# Recognition of a DUF721 protein by an antibody Fv

The target was a DUF721 domain-containing protein from a Flavobacteriales bacterium, possibly a single domain of it.

Target sequence: MFRIFYFQHSELVVTRRKKINSLEDILKKISKKPKLKKKLDGVEALDQLNTILGKNLEAYITNKYFQNGIIYIHLSSSVLRSELSYQKQGLVESVNQNIGRKIVKDIVLK

Starting Fv: VH: QVQLVQSGAEVKKPGSSVKVSCKASGGSIRINPIHWVRQAPGQGLEWIGRIFWYDGNTNYNQKFKGRATITADKSTSTAYMELSSLRSEDTAVYYCARPDLTISGLLAYWGQGTLVTVSS VL: QIQLTQSPSSLSASVGDRVTITCSASSSIKYLYWYQQKPGKAPKAWIYYTSRLQSGVPSRFSGSGSGTDYTLTISSLQPEDFATYYCQQDKTDPYTFGGGTKVEIK

Predicted starting complex, target first:
């Protein structure tokens, strides 16, 4: 008379599936928090701006922040601010392209 | 289109100076720095330095400290690199190059090069 | 300054071969750049941000790496790929280049 312990094997497989699904459910809940998503979008947008502009141009940026889809850049040089204003569209497109999503609507130079 | 056009080839004696020009046109000329890079015959690439148009800020490879001078004239959109106290090992093709605004670490556009030959 | 060591300095390969070029940095860098140069011509920007291809660069080219170790790979070498390839870093001044890897026809 042969008996097989299906119970132990089946329980182990079910336990693995529950752990995997629970982790996925937690990640989905985090991604659906609007305030956290906005903050993460802002961090990513500013990080890509830093990558694009490089170290030497950053010396002229006195402040930068992201709010409501807009990057605000404060510049120490009015001449540089004027010249960068001609490139705003290209900067917006490049930041969004590097992110892979359309997060930035505009760049405002102060 | 972005275009960098350099001055012509030069033959120089040891101990003299050379000044190579680089005229920039097209694109966002004024916002992107101009870099200078040289290549000795059969050798690799060597960064000399860069200049930012608006404040004349420069950064040099320390190897060329005291010998290289990079300048720019905004009114003609022309950058210059002057190398003094020339030696035979300064024989090279000298390039100007600049990045694109969106990729500041990449030298995306290059001049055609200027051969400087230093011989007695 | 950060030194970049390319390997090999030259290689001979046949059309269709898989080619791998390495670039090793003396200290950790964030991004690596690659240039292609043909005789008598200025270098051409080829790969940026370690792995992104410049416009017009064929998809048989790829870049990868992190920290100090980076590679350029050509999956199936073509006749127009015979050139010298240089890596470059921009983390610290001076910008530095690798010594170059000359890819020659076998």

The site was largely helical, offering hydrophobic residues such as I52, Y60 and L91 among polar ones such as D47, E83 and N98, with K55 and N56 on a loop. Numbering is sequential along each chain. Antibody residues are marked VH or VL, and unmarked residues belong to the target. All structures and binding effects described here were predicted, not measured.

## VH T102Y

In CDR-H3, tyrosine replaced a threonine that only grazed I52, G90 and S94. The mutant was expected to be a stronger binder and became the best design so far. The ring packed against all of these and L91, and hydrogen-bonded to Q87, probably filling space that threonine had left open.

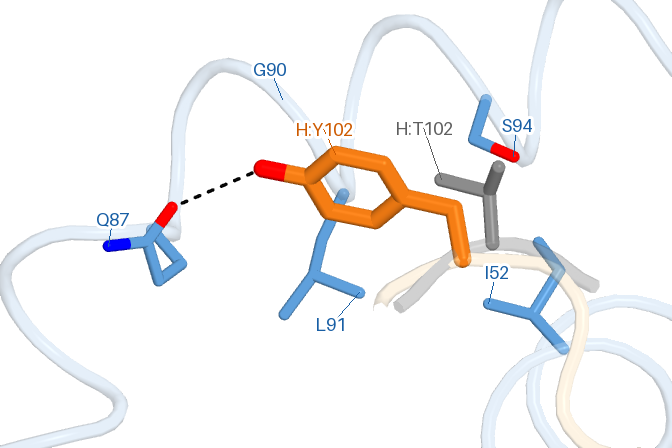
VH T102Y beside I52, Q87, G90, L91 and S94, with the old side chain gray, the new one orange and target residues blue. The close-ups each come from a single predicted structure, whose polar contacts are dashed; the text goes by what most predictions agree on, which may be fewer bonds.

## VH F52I

The CDR-H2 phenylalanine lying against N56 and Y60 became isoleucine. Predicted binding was about the same, and phenylalanine stayed. Isoleucine retained only the N56 contact, but gains elsewhere, including VH Y54 against S77, may have compensated.

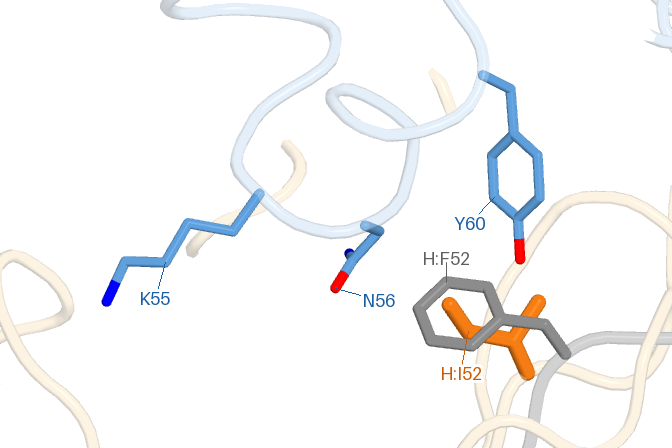
VH F52I with K55, N56 and Y60.

## VL Y49V

Valine replaced the CDR-L2 tyrosine that rested on T51. A far weaker binder was expected, and the edit was dropped. The complex could not be modelled reliably, so no specific contacts explained the loss.

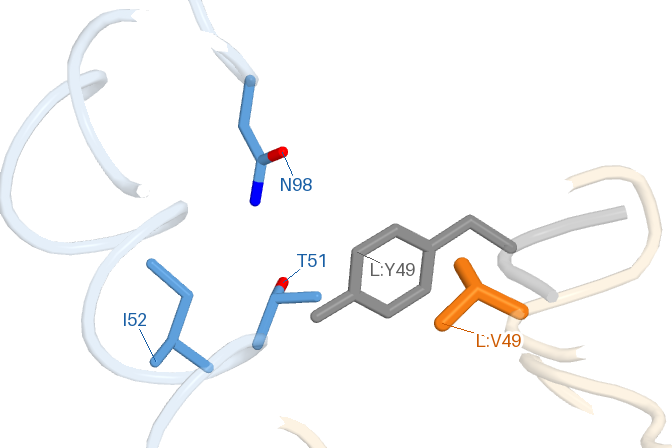
VL Y49V near T51, I52 and N98.

## VH L101P

The CDR-H3 leucine packed against Q87 was changed to proline. This mutant was expected to bind comparably and was not adopted. Proline hardly reached Q87, and VH S104 lost its hydrogen bond to I52, suggesting that neither contact was essential here.

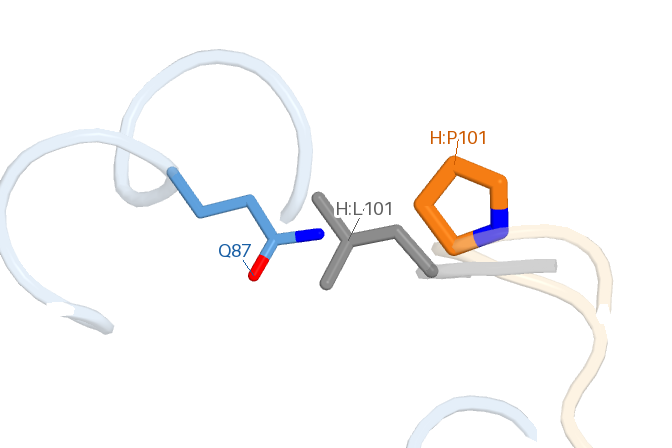
VH L101P beside Q87.

## VH Y102N

Asparagine replaced the CDR-H3 tyrosine that covered I52, G90, L91 and S94 and bonded to Q87. The prediction was a weaker binder, so tyrosine remained. Asparagine touched and hydrogen-bonded to S94 alone, apparently a poor exchange for broad, partly hydrophobic packing.

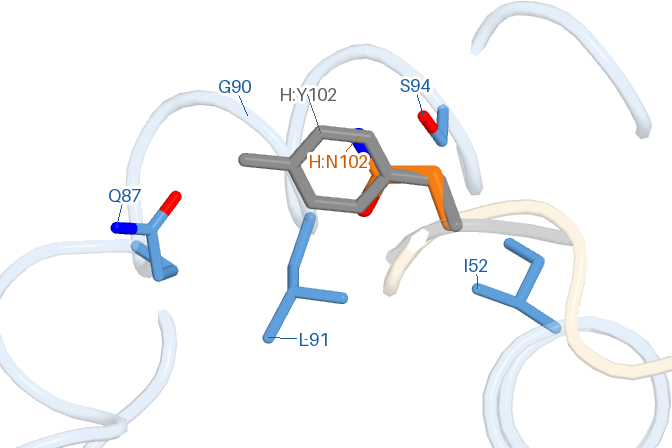
VH Y102N among I52, Q87, G90, L91 and S94.

## VH D55P

In CDR-H2, an aspartate that both packed against and hydrogen-bonded to Y60 became proline. Expected to bind more weakly, the mutant was set aside. Proline preserved the packing without the hydrogen bond, whose loss was a likely cause, although it may also have constrained the loop.

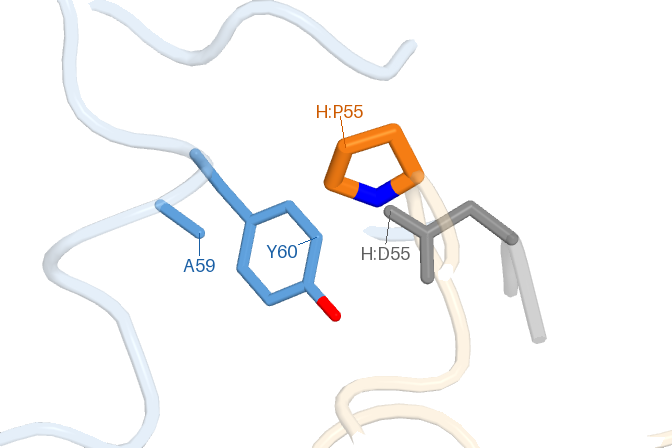
VH D55P with A59 and Y60.

## VL R52Y

Tyrosine replaced a CDR-L2 arginine that lay against N98 and hydrogen-bonded to its side chain and backbone. The mutant was expected to be a much weaker binder and was discarded. No dependable binding arrangement emerged, but a rigid ring plausibly could not reproduce arginine's flexible hydrogen bonding.

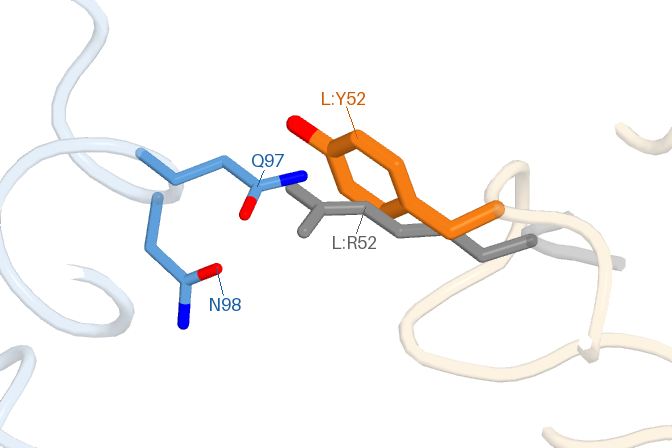
VL R52Y near Q97 and N98.

## VH L101Y

The CDR-H3 leucine contacting Q87 was exchanged for tyrosine. Weaker binding was predicted, and leucine was retained. Tyrosine still met Q87, while neighbouring VH Y102 lost its packing with S94. Since proline had been tolerated, the added bulk may have disturbed that neighbour.

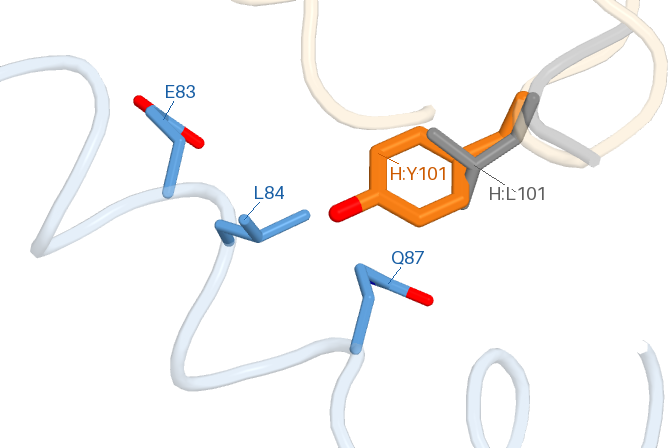
VH L101Y with E83, L84 and Q87.

## VL D93Q

Glutamine replaced the CDR-L3 aspartate that formed a salt bridge with K55. The result was expected to be a weaker binder and was not kept. The neutral amide made no persistent target contact, suggesting that the negative charge had secured this interaction.

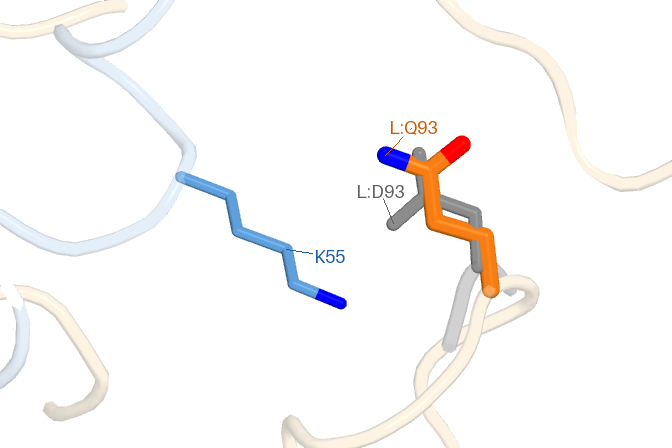
VL D93Q beside K55.

## VL K30R

In CDR-L1, the lysine salt-bridged to D47 became arginine. A stronger binder was expected, and the edit joined VH T102Y in the best design so far. The bridge persisted, so the contacts alone did not explain the gain, though arginine's broad guanidinium group may have paired better with the carboxylate.

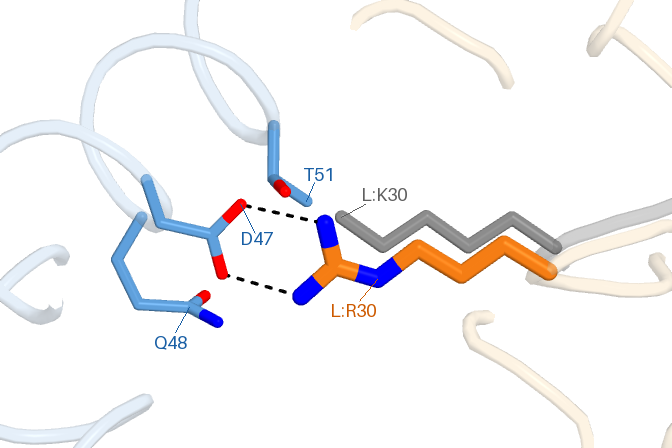
VL K30R with D47, Q48 and T51.

## VH R30L

Leucine replaced a CDR-H1 arginine that merely brushed E83. This mutant was expected to be a stronger binder and was carried forward. Leucine packed against E83, while VH P99 lost contact with N56. A compact nonpolar group perhaps suited the glutamate's carbon stem better than an arginine that had formed no salt bridge.

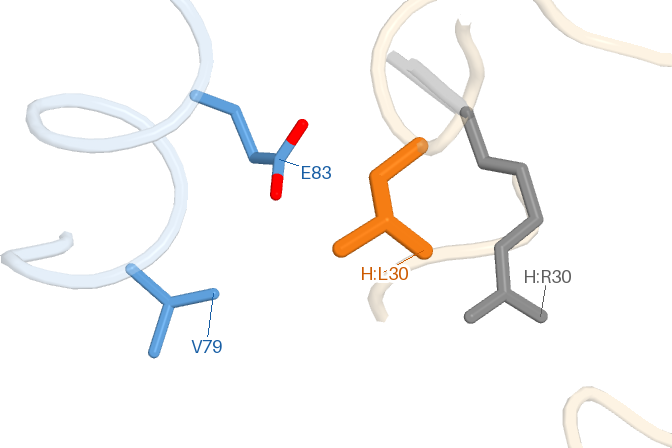
VH R30L near V79 and E83.

## VL R30E

The CDR-L1 arginine paired with D47 was changed to glutamate. Predicted binding was far weaker, and arginine stayed. Glutamate found no lasting contact, and both VH Y54 on S77 and VH Y102 on S94 lost their hold. Turning attraction to D47 into repulsion probably unsettled the wider interface.

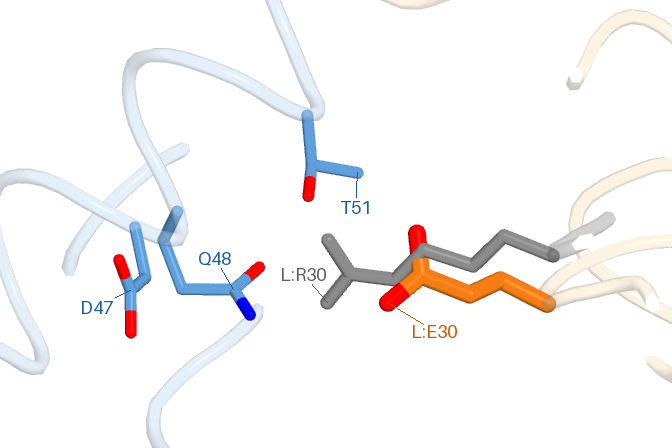
VL R30E with D47, Q48 and T51.

## VH N32T

Threonine replaced the CDR-H1 asparagine hydrogen-bonded to N56. Expected to be a stronger binder, the mutant became the best design so far. Threonine scarcely touched N56, but VH P99 now packed there, the VH D100 backbone bonded to it, and VH S104 met G54. Closer seating of CDR-H3 may have outweighed the lost bond and reduced VH I31 packing.

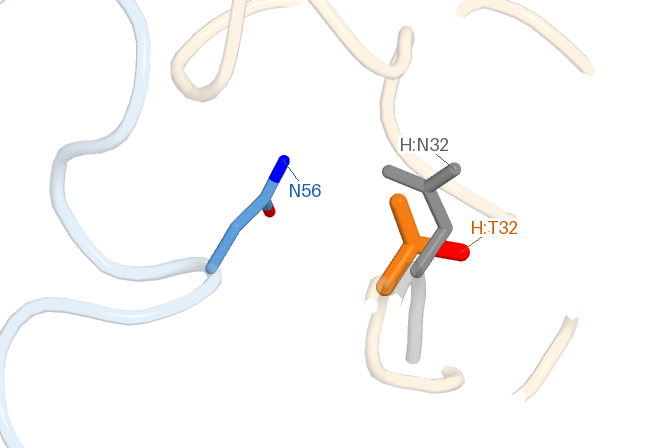
VH N32T beside N56.

## VL D90Q

A CDR-L3 aspartate in marginal contact with K55 became glutamine. A weaker binder was predicted, and the edit was dropped. Glutamine was equally peripheral, but VH P33 and VH P99 lost packing with N56, as did VH R50 with K55. Despite gains elsewhere, this hinted at an indirect loosening around the target loop.

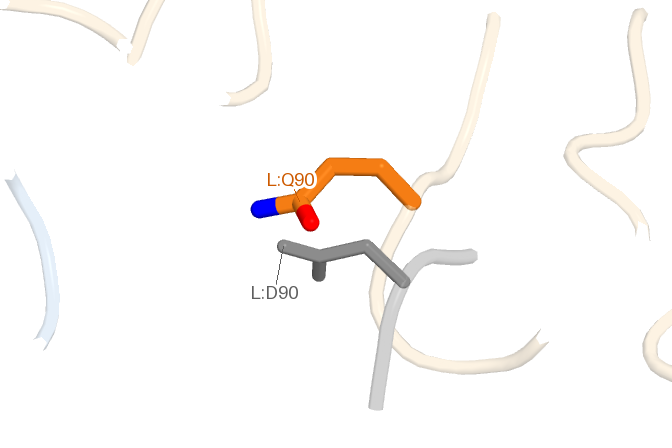
VL D90Q, with no target residue near enough to be drawn.

## VH R50K

Lysine replaced the CDR-H2 arginine that pressed against the similarly charged K55. Binding was expected to be essentially unchanged, and arginine remained. Lysine only skimmed N56, and any relief of repulsion may have been offset by lost CDR-H3 hydrogen bonds to N56 and I52.

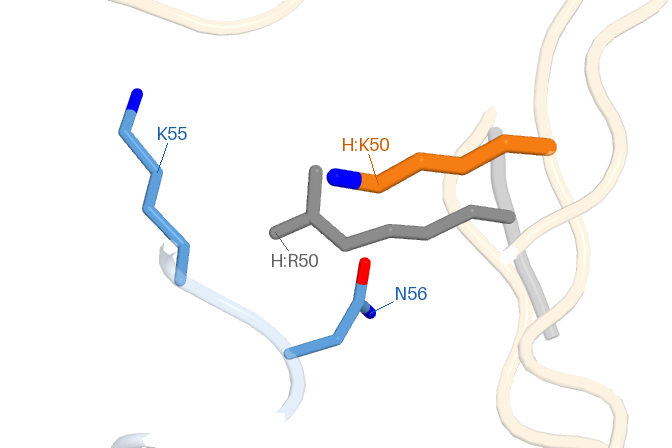
VH R50K with K55 and N56.

## VH Y102F

This edit removed the hydroxyl from the CDR-H3 tyrosine that bonded to Q87 and covered I52, G90, L91 and S94. An equivalent binder was expected, and tyrosine was kept. Phenylalanine packed against the same residues, including Q87, implying that the ring mattered more than the hydrogen bond.

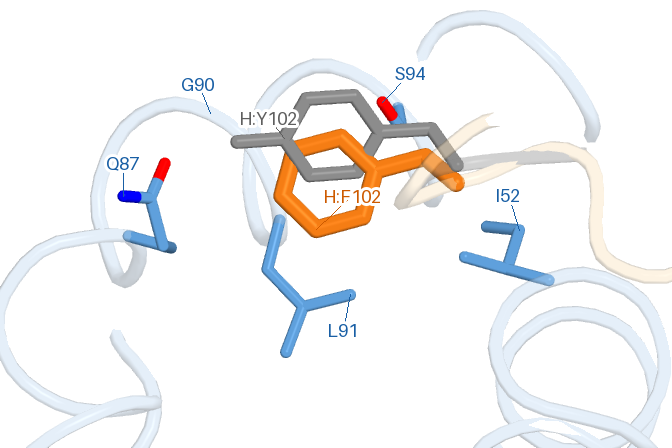
VH Y102F among I52, Q87, G90, L91 and S94.

## VH Y102G

Glycine replaced the same tyrosine, removing the side chain that spanned I52, Q87, G90, L91 and S94. The mutant was expected to be a far weaker binder and was rejected. Only a faint contact with I52 survived at this position, so the patch was probably left unfilled and the loop more mobile.

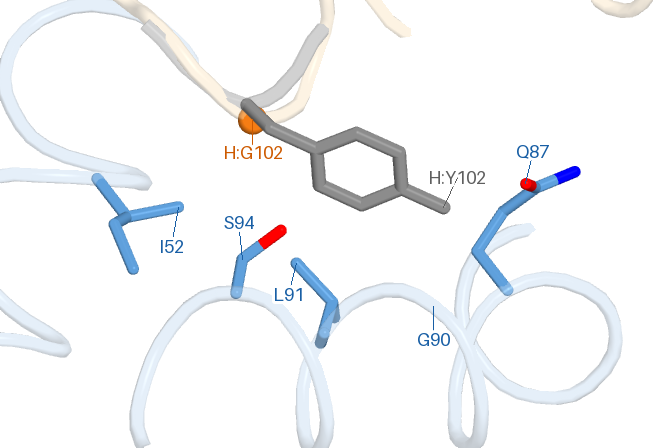
VH Y102G near I52, Q87, G90, L91 and S94.

## VL Y49T

The CDR-L2 tyrosine resting on T51 became threonine. The prediction was a weaker binder, and tyrosine stayed. Threonine held no stable target contact, and VH Y102 lost packing with S94. Together with the valine mutant, this suggested that short branched side chains lacked the necessary reach.

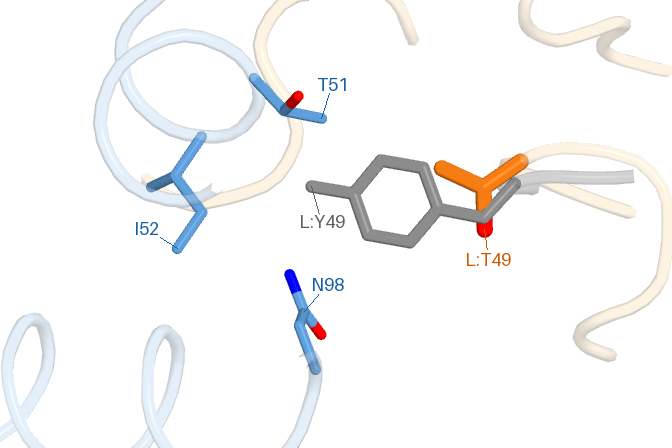
VL Y49T with T51, I52 and N98.

## VH R30L + VH N32T + VH T102Y + VL K30R

The best design overall combined these edits. Its interface was modelled with confidence, and it was expected to be a far stronger binder than the starting Fv.

Final Fv: VH: QVQLVQSGAEVKKPGSSVKVSCKASGGSILITPIHWVRQAPGQGLEWIGRIFWYDGNTNYNQKFKGRATITADKSTSTAYMELSSLRSEDTAVYYCARPDLYISGLLAYWGQGTLVTVSS VL: QIQLTQSPSSLSASVGDRVTITCSASSSIRYLYWYQQKPGKAPKAWIYYTSRLQSGVPSRFSGSGSGTDYTLTISSLQPEDFATYYCQQDKTDPYTFGGGTKVEIK

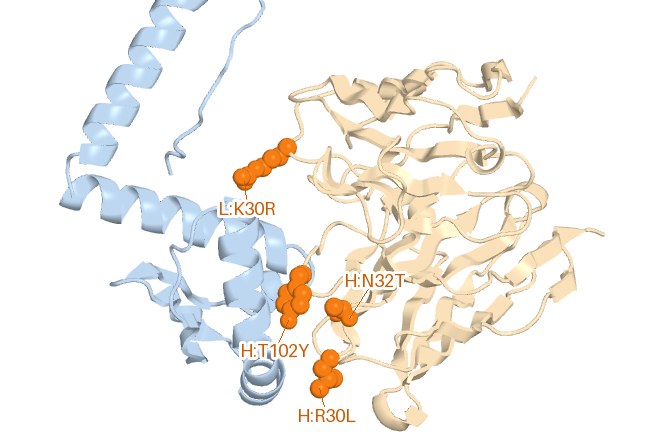
The whole final complex, with the target pale blue, the binder pale orange and side chains that differ from the start as orange spheres.

## What this target wanted from a binder

The predictions favored an aromatic ring at VH 102, either tyrosine or phenylalanine, over the patch formed by I52, G90, L91 and S94. They also favored complementary charges, with arginine at VL 30 facing D47 and aspartate at VL 93 facing K55. VL Y49 on T51, VL R52 on N98 and VH D55 on Y60 appeared to be further supports. In CDR-H1, leucine was preferred at VH 30 against E83, and threonine at VH 32 beside N56.

The predictions disfavored small side chains at VH 102 and VL 49, an acid facing D47, glutamine at VL 90 or VL 93, proline at VH 55, and tyrosine at VH 101 or VL 52. VH F52I, VH R50K and VH L101P were each tolerated, with no predicted gain in binding.